The target is 4a-hydroxytetrahydrobiopterin dehydratase from Thiotrichaceae, possibly a single domain of it, and the binder is a nanobody.

Target sequence: MSAENLDQAWKVSKRPANISRSFQFETYDALRQFLDDLADVSEKAGYYPNLNFTRTQVNVSIESDADELGSREYQFAEQTDALLTQQAA

Starting nanobody: QVQLQESGGGLVQAGGSLRLSCAASGNTSGIYEMGWYRQAPGKEREFVAGILRRLPFSADSVKGRFTISRDNAKNTVYLQMNSLKPEDTAVYYCAAEWGRGGDVYWGQGTQVTVSS

Here is the predicted structure of the unmutated complex.
Amino acid sequence: MSAENLDQAWKVSKRPANISRSFQFETYDALRQFLDDLADVSEKAGYYPNLNFTRTQVNVSIESDADELGSREYQFAEQTDALLTQQAA
Amino acid sequence: QVQLQESGGGLVQAGGSLRLSCAASGNTSGIYEMGWYRQAPGKEREFVAGILRRLPFSADSVKGRFTISRDNAKNTVYLQMNSLKPEDTAVYYCAAEWGRGGDVYWGQGTQVTVSS
């Protein structure tokens, strides 16, 4: 996956190499389900993003160890976004 | 039944570091999430950091300064607090959620005091 396929809601930084997105939830149950699902994604990928909470939002921050963003980071971001469509009834 | 025991609090100068520990005992296999809250005098208890399985998360107010980690073999969660500020002064409480959406168990708290 490349940066051009990434949802525009992801904010890209190159110094330091980081992509981040805030996710808004209407209910506590939806937020908890998102966290549980993201934990599964993280364990399968062997990568754990930085998560910061403010009020009703979760900010997901994906940082590159290699000082450059690569397909790993973009793929993780895409897998994170996919969790939103899994919650649609 | 789950029992939580905090340790590692104390007095430290601003800019310093402390590491808090929370050891869980009892029926620990059902613990879904563990974390840290704090309460300063005259303020409401606020979330600091938590860990869901191996996924850590924290409040924005401690971003980049506090790190939560877990030692599953010891049923212990740690809070590494760096770059401490006087406003971090509070009683820090460990909490454990039993099952998803279940009972929450609390420790008795450990005092952290950051002097200028």
């Amino acid at each position: 996956m490349s940066a051009e396929n990434l949802d525009q809601a992801w904010k890209v930084s190159k110094r330091p190499a980081n992509i981040s997105r805030s996710f808004q939830f209407e209910t506590y149950d939806a937020l908890r389900q998102f966290l549980d699902d993201l934990a599964d994604v993280s364990e399968k990928a062997g990568y754990y993003p930085n998560l910061n909470f403010t009020r009703t939002q979760v900010n997901v921050s994906i940082e590159s160890d290699a000082d450059e963003l690569g397909s790993r980071e973009y793929q993780f971001a895409e897998q994170t976004d996919a969790l939103l469509t899994q919650q649609a009834a | 039944q789950v029992q939580l025991q905090e340790s590692g609090g104390g007095l430290v100068q601003a800019g310093g570091s402390l590491r808090l520990s929370c050891a869980a005992s009892g029926n620990t296999s059902g613990i879904y999430e563990m974390g840290w809250y704090r309460q300063a005098p005259g303020k409401e208890r606020e979330f600091v950091a938590g860990i869901l399985r191996r996924l850590p998360f924290s409040a924005d107010s401690v971003k980049g300064r506090f790190t939560i980690s877990r030692d599953n073999a010891k049923n212990t969660v740690y809070l590494q607090m760096n770059s401490l500020k006087p406003e971090d002064t509070a009683v820090y409480y460990c909490a454990a959620e039993w099952g998803r959406g279940g009972d929450v168990y609390w420790g008795q708290g450990t005092q952290v005091t950051v002097s200028s």

The target's site includes a helical stretch from Asp29 to Ser42, loop residues Tyr48 and Pro49, and a strand from Leu51 to Phe53 that leads into Thr54 and Arg55. Nanobody numbering is sequential, and each variant is compared with the reference, the best design so far. Nothing here is measured in a lab: all structures and outcomes are computed predictions.

## Variant 1

Q: What does S58P+R100Y, in CDR2 and CDR3, do to the starting nanobody?

A: It is predicted to bind worse. Proline stiffens CDR2 and tyrosine removes a positive charge from CDR3, but neither design docks reliably, so contacts cannot explain the loss.

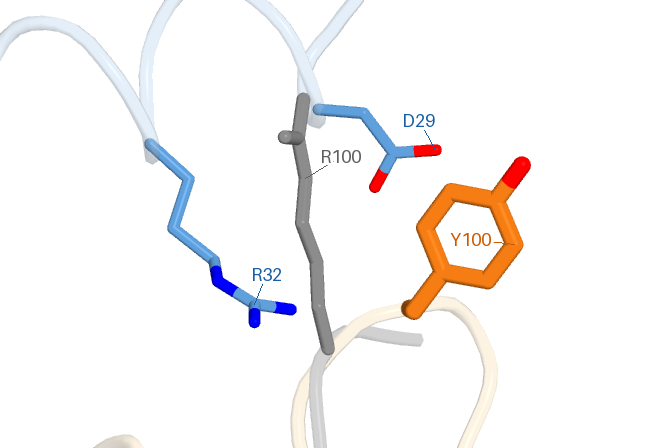
R100Y near target Asp29 and Arg32, with the old binder overlaid on the new pose, the old side chain in gray, the new one in orange and target residues in blue. Dashes in these pictures mark polar contacts in a single prediction; only those that persist from model to model count as bonds in the text.

## Variant 2

Q: What happens with S58Q alone?

A: Predicted affinity is essentially unchanged. One polar CDR2 side chain replaces another, the binding position remains uncertain, and the starting design stays the reference.

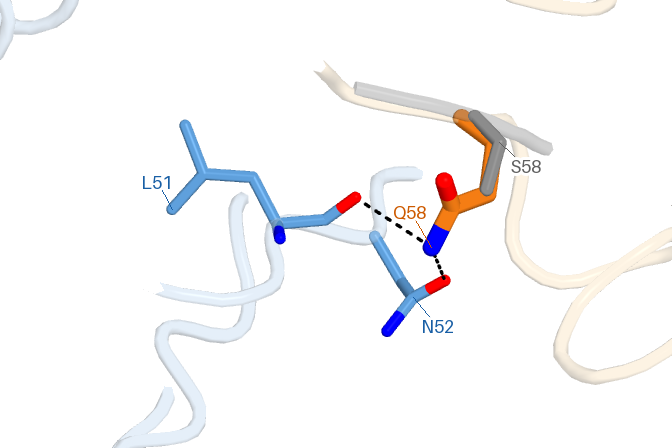
S58Q with target Leu51 and Asn52.

## Variant 3

Q: How does Y32D+R54I, in CDR1 and CDR2, fare?

A: It is expected to reduce affinity. Both mutations make the nanobody more negative, which may suit the target's acidic helix poorly, though there is no dependable pose to check this against.

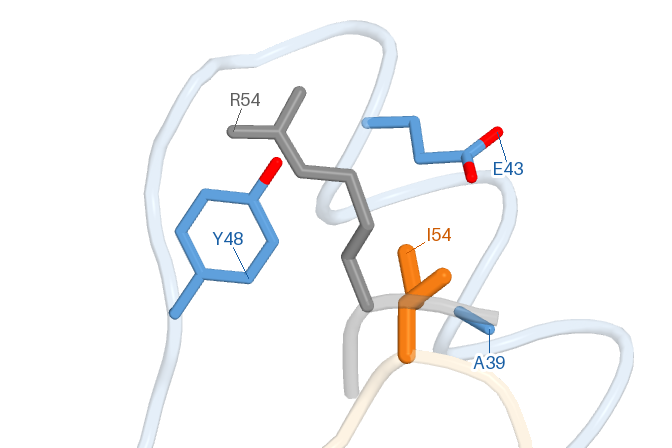
R54I with target Ala39, Glu43 and Tyr48.

## Variant 4

Q: And Y32H+R54I?

A: This is also a predicted loss, again with no settled pose. Histidine avoids the added negative charge, so that charge cannot explain both results. The shared R54I is a suspect, but it is not tested alone.

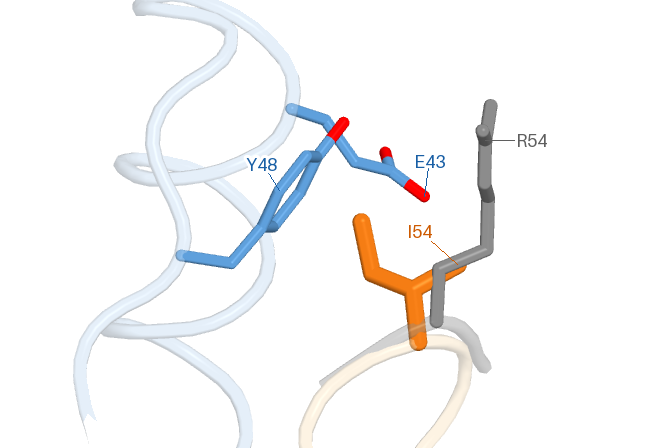
R54I with target Glu43 and Tyr48.

## Variant 5

Q: What follows from R53K+R54G+A59Y, all in CDR2?

A: The modelled interface improves, and this variant becomes the reference. A well-defined pose appears. Binder Lys53 forms salt bridges with target Asp36 and Asp40 and rests against Ala39. Binder Tyr59 lies against target Phe53 and Thr54, while binder Gly54 only grazes target Tyr48.

Lysine complements the acidic helix, tyrosine offers more packing surface than alanine, and glycine may let the loop bend into place. The three arrive together, so none can be singled out.

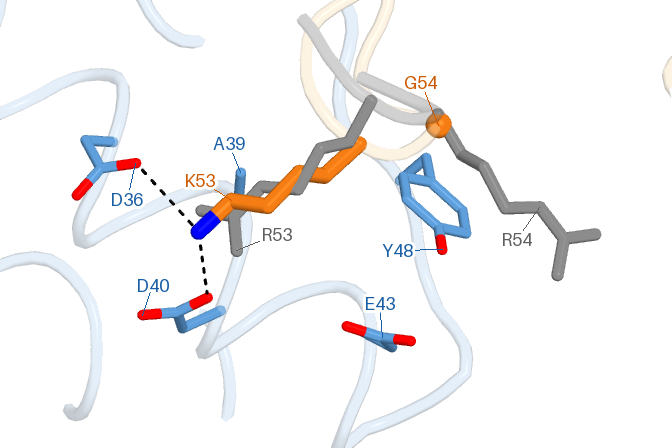
R53K and R54G with target Asp36, Ala39, Asp40, Glu43 and Tyr48.

## Variant 6

Q: What does P56K+S58P do to this CDR2?

A: The variant is predicted to bind more tightly and is carried forward. Binder Pro56 sat against target Tyr48, whereas Lys56 just brushes target Leu51. Binder Pro58 keeps serine's backbone hydrogen bond with target Phe53 but gives up the bonds to Leu51 and Asn52.

Elsewhere, binder Lys53 trades target Asp36 for Glu43, binder Arg100 trades target Gln33 for a salt bridge with Asp40, and binder Leu52 leaves target Leu35. These exchanges do not clearly explain the gain, though moving the proline may shape the loop better. S58P was also part of the first variant's predicted loss, so its context may matter.

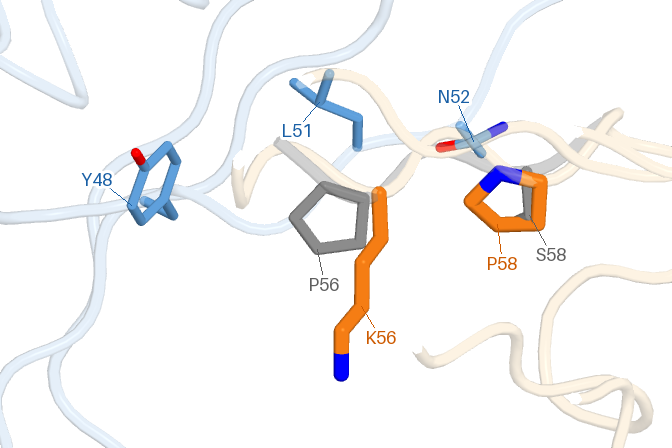
S58P and P56K with target Tyr48, Leu51 and Asn52.

## Variant 7

Q: What is the effect of G54I+R100H, in CDR2 and CDR3?

A: The modelled interface deteriorates sharply, and the pose becomes uncertain. Binder Arg100 lay against target Asp36 and paired with Asp40, a role that the shorter, mostly neutral histidine is unlikely to fill. Isoleucine may also restrict the loop where glycine skimmed target Tyr48.

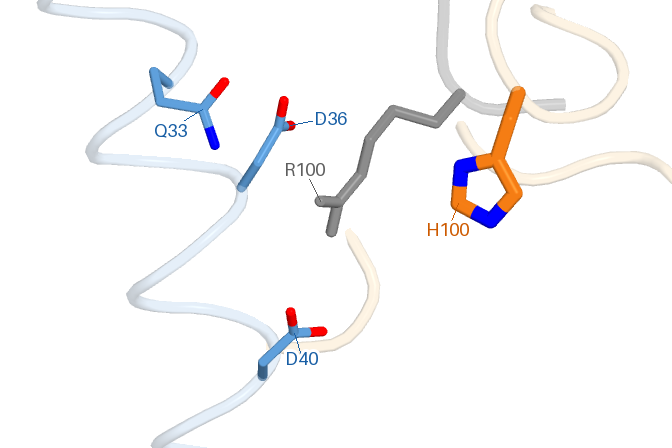
R100H with target Gln33, Asp36 and Asp40, the variant overlaid on the reference pose.

## Variant 8

Q: How does CDR2 respond to G54A+K56Y+F57S?

A: The result is a large predicted loss, with no reliable docking. Binder Phe57 covered target Arg32, Leu35, Leu51 and Phe53, a mostly hydrophobic patch that small, polar serine would leave exposed. That is a plausible cause, although the added bulk at binder positions 54 and 56, both previously in light contact, could contribute.

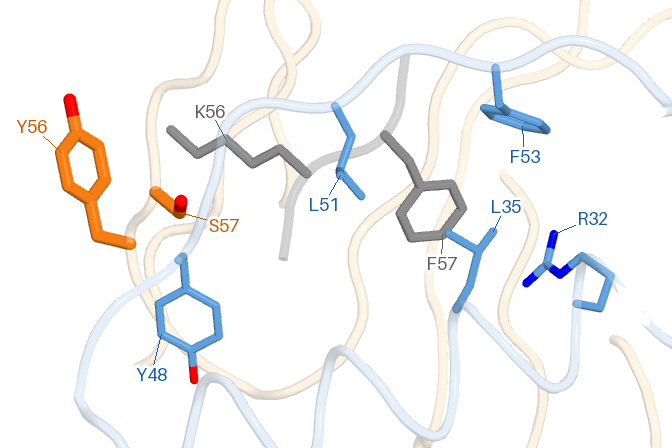
F57S and K56Y with target Arg32, Leu35, Tyr48, Leu51 and Phe53, the variant overlaid on the reference pose.

## Variant 9

Q: What about F57I by itself?

A: It is expected to enhance affinity, giving a new reference. Binder Ile57 keeps phenylalanine's contacts with target Leu35, Leu51 and Phe53 and drops the one with Arg32. Binder Leu52 shifts from target Asp36 to Leu35. Binder Lys53 gains a backbone hydrogen bond to target Tyr48 while losing its packing against Ala39 and Glu43.

This mutation stands alone, so the credit is its own. The patch seems to need a hydrophobic side chain, and a compact, branched one may let the loop settle better than a ring does.

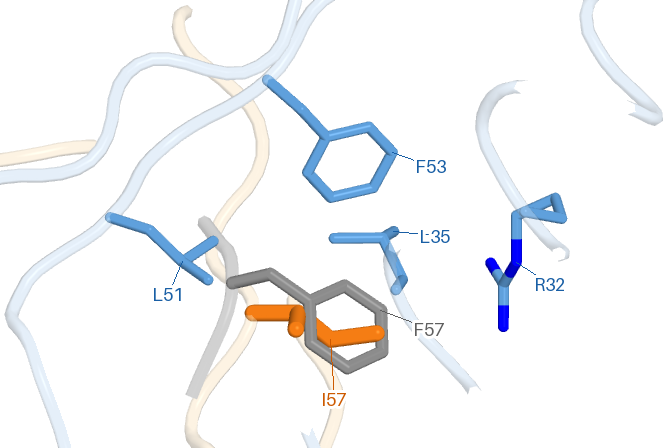
F57I with target Arg32, Leu35, Leu51 and Phe53.

## Variant 10

Q: What comes of Y32I+L55F, in CDR1 and CDR2?

A: The variant is predicted to bind far more weakly, and its placement is no longer clear. Binder Leu55 nestled among target Leu38, Ala39, Tyr48, Pro49 and Leu51, a pocket that may be too tight for phenylalanine. Isoleucine also cannot make binder Tyr32's hydrogen bond to target Asp36, so either mutation could be responsible.

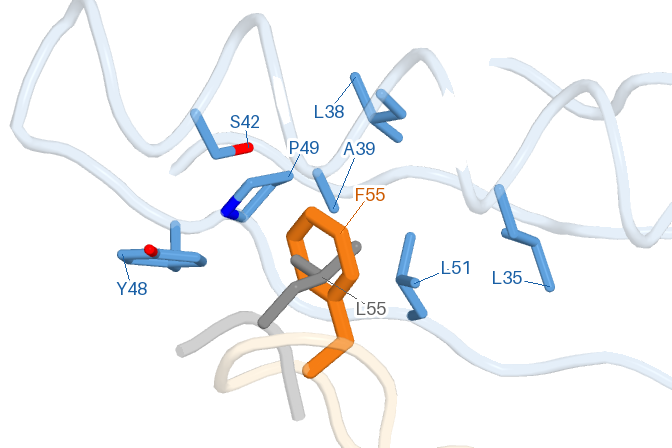
L55F with target Leu35, Leu38, Ala39, Ser42, Tyr48, Pro49 and Leu51.

## Variant 11

Q: How does Y32K+G101R+G102S, in CDR1 and CDR3, compare?

A: It is a predicted gain, and all three mutations are kept. Binder position 32 loses its hydrogen bond and packing with target Asp36, and positions 101 and 102 make no lasting contact before or after. Binder Leu52 now touches target Asp36, and binder Arg100 exchanges a salt bridge with target Asp37 for a hydrogen bond to the backbone of Asp29.

Direct contacts do not account for the gain, although extra positive charge near an acidic helix might. Binder Tyr32 appears dispensable, which points toward L55F as the problem in the previous variant.

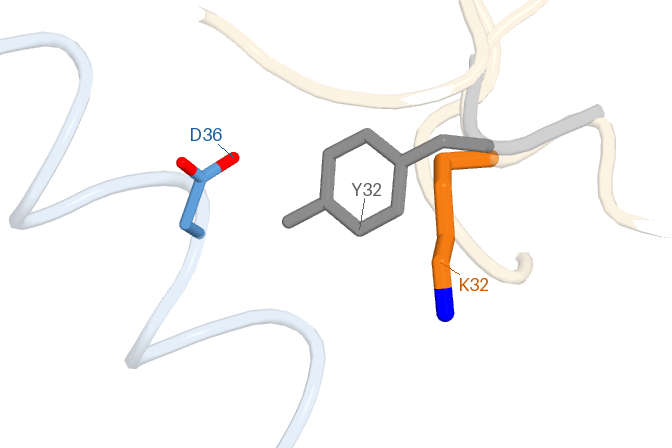
Y32K with target Asp36.

## Variant 12

Q: What does K53L+G54F+P58V do in CDR2?

A: It is expected to reduce affinity greatly. Binder Leu53 still meets target Ala39 but lacks lysine's salt bridge with Asp40 and backbone hydrogen bond to Tyr48. Binder Phe54 now presses against target Tyr48. Binder Val58 retains the backbone bond with target Phe53 but not proline's contact with Leu51, and binder Arg100 lets go of target Asp29.

The lost charge pair is a likely contributor, and the new aromatic contact does not make up for the combined changes.

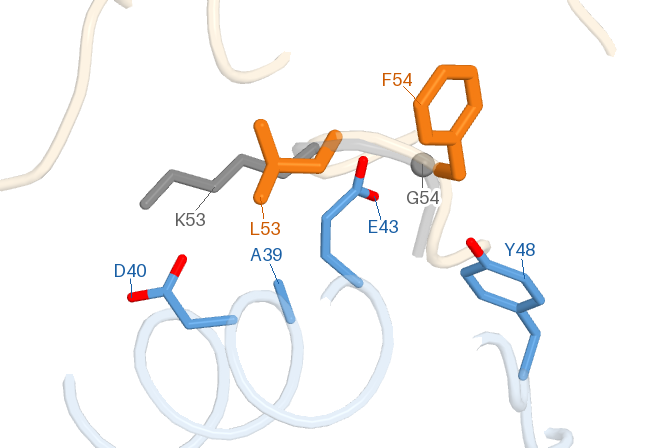
K53L and G54F with target Ala39, Asp40, Glu43 and Tyr48.

## Variant 13

Q: How does L52R+P58V, also in CDR2, turn out?

A: It is predicted to bind much worse, and no dependable pose remains. Binder Leu52 lay against target Leu35, Asp36 and Ala39. Despite the nearby acid, a long, charged arginine may fit this partly hydrophobic spot poorly. P58V, which replaces the proline beside target Leu51 and Phe53, also appeared in the previous loss and may share the blame.

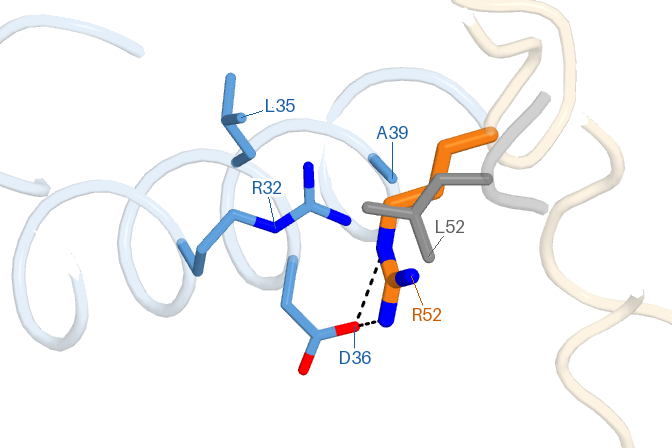
L52R with target Arg32, Leu35, Asp36 and Ala39.

## Variant 14

Q: What is the outcome of L55Y+Y59F in CDR2?

A: The modelled interface deteriorates severely, leaving the pose unresolved. Binder position 55 again receives a ring that may crowd the pocket around target Leu38 and Pro49. Binder Phe59 could in principle pack against target Phe53 and Thr54 as tyrosine did, but it has no hydroxyl, the likely source of the hydrogen bond to target Arg55's backbone.

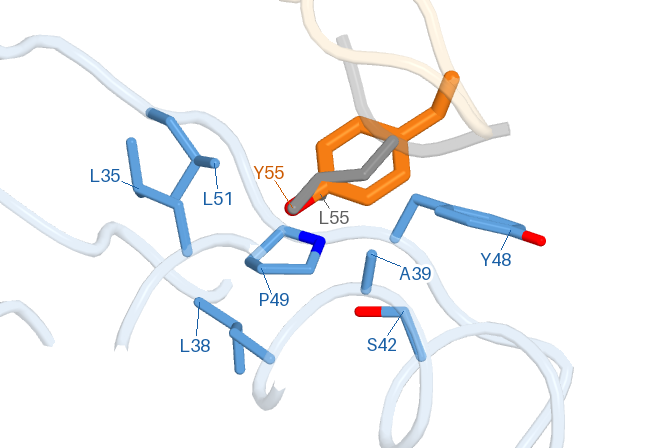
L55Y with target Leu35, Leu38, Ala39, Ser42, Tyr48, Pro49 and Leu51.

## Variant 15

Q: What does E97K+W98L do in CDR3?

A: The variant is predicted to bind better and becomes the reference. Neither original residue touched the target consistently, and binder Leu98 does not either. Binder Lys97 sits near target Arg32, a like-charge pairing that would normally be unfavorable. The contacts therefore leave the gain unexplained; overall charge or CDR3 shape may be involved.

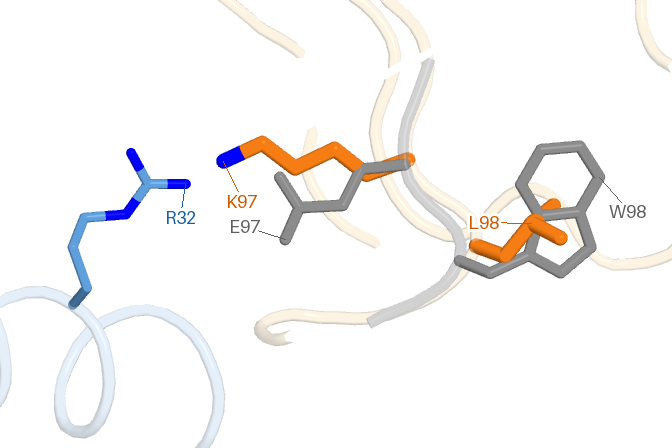
E97K and W98L with target Arg32.

## Variant 16

Q: What happens with L55T+Y59S+R101P, in CDR2 and CDR3?

A: This is a large predicted loss, and the nanobody no longer docks convincingly. Threonine at binder position 55 probably underfills leucine's pocket, and serine at 59 cannot match tyrosine's cover of target Phe53 and Thr54. Binder Arg101 had no stable contact, but proline removes its charge and may distort CDR3.

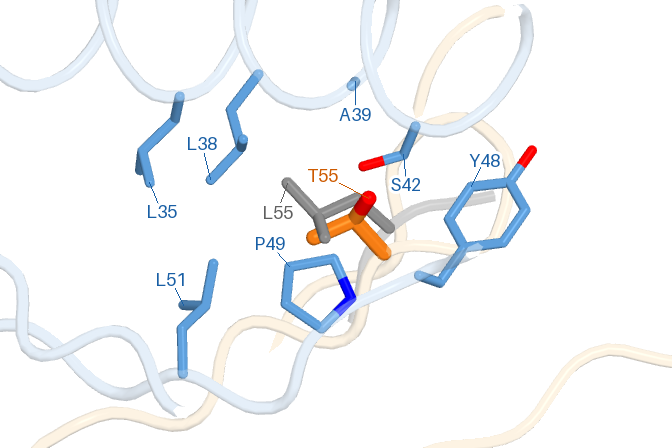
L55T with target Leu35, Leu38, Ala39, Ser42, Tyr48, Pro49 and Leu51, the variant overlaid on the reference pose.

## The resulting design

Variant 15 is the best overall, with a confidently modelled interface and far better predicted binding than the start. It carries Y32K+R53K+R54G+P56K+F57I+S58P+A59Y+E97K+W98L+G101R+G102S.

Final nanobody: QVQLQESGGGLVQAGGSLRLSCAASGNTSGIKEMGWYRQAPGKEREFVAGILKGLKIPYDSVKGRFTISRDNAKNTVYLQMNSLKPEDTAVYYCAAKLGRRSDVYWGQGTQVTVSS

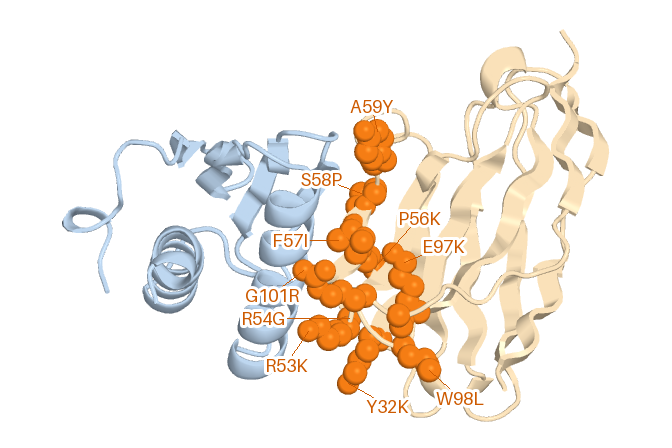
The whole final complex, with the target in pale blue, the binder in pale orange and side chains that differ from the start as orange spheres.

## What this target wants

The predictions favor an interface carried mainly by CDR2, with medium-sized aliphatic side chains at its core. Binder Leu55 fills the pocket formed by target Leu38, Ala39, Tyr48, Pro49 and Leu51. Binder Ile57 covers target Leu35, Leu51 and Phe53, and binder Leu52 lies against target Leu35 and Asp36.

Along the target strand, they favor backbone pairing of binder Pro58 and Asp60 with target Phe53, plus a tyrosine at binder position 59 that packs and hydrogen bonds. Framework residues add support, binder Phe47 against target Phe53 and binder Lys63 against target Asn52.

On the helix, they favor complementary charges. Binder Lys53 pairs with target Asp36 and Asp40, binder Arg100 with target Asp29, and binder Glu33 with target Arg32.

The changes to avoid appear to be aromatic or small polar residues at binder position 55, serine at 57, arginine at 52, replacing Gly54, Pro58 or Tyr59, and removing the positive charge at 53 or 100. These cautions are inferences from combined mutations, since F57I is the only predicted gain traced to a single change.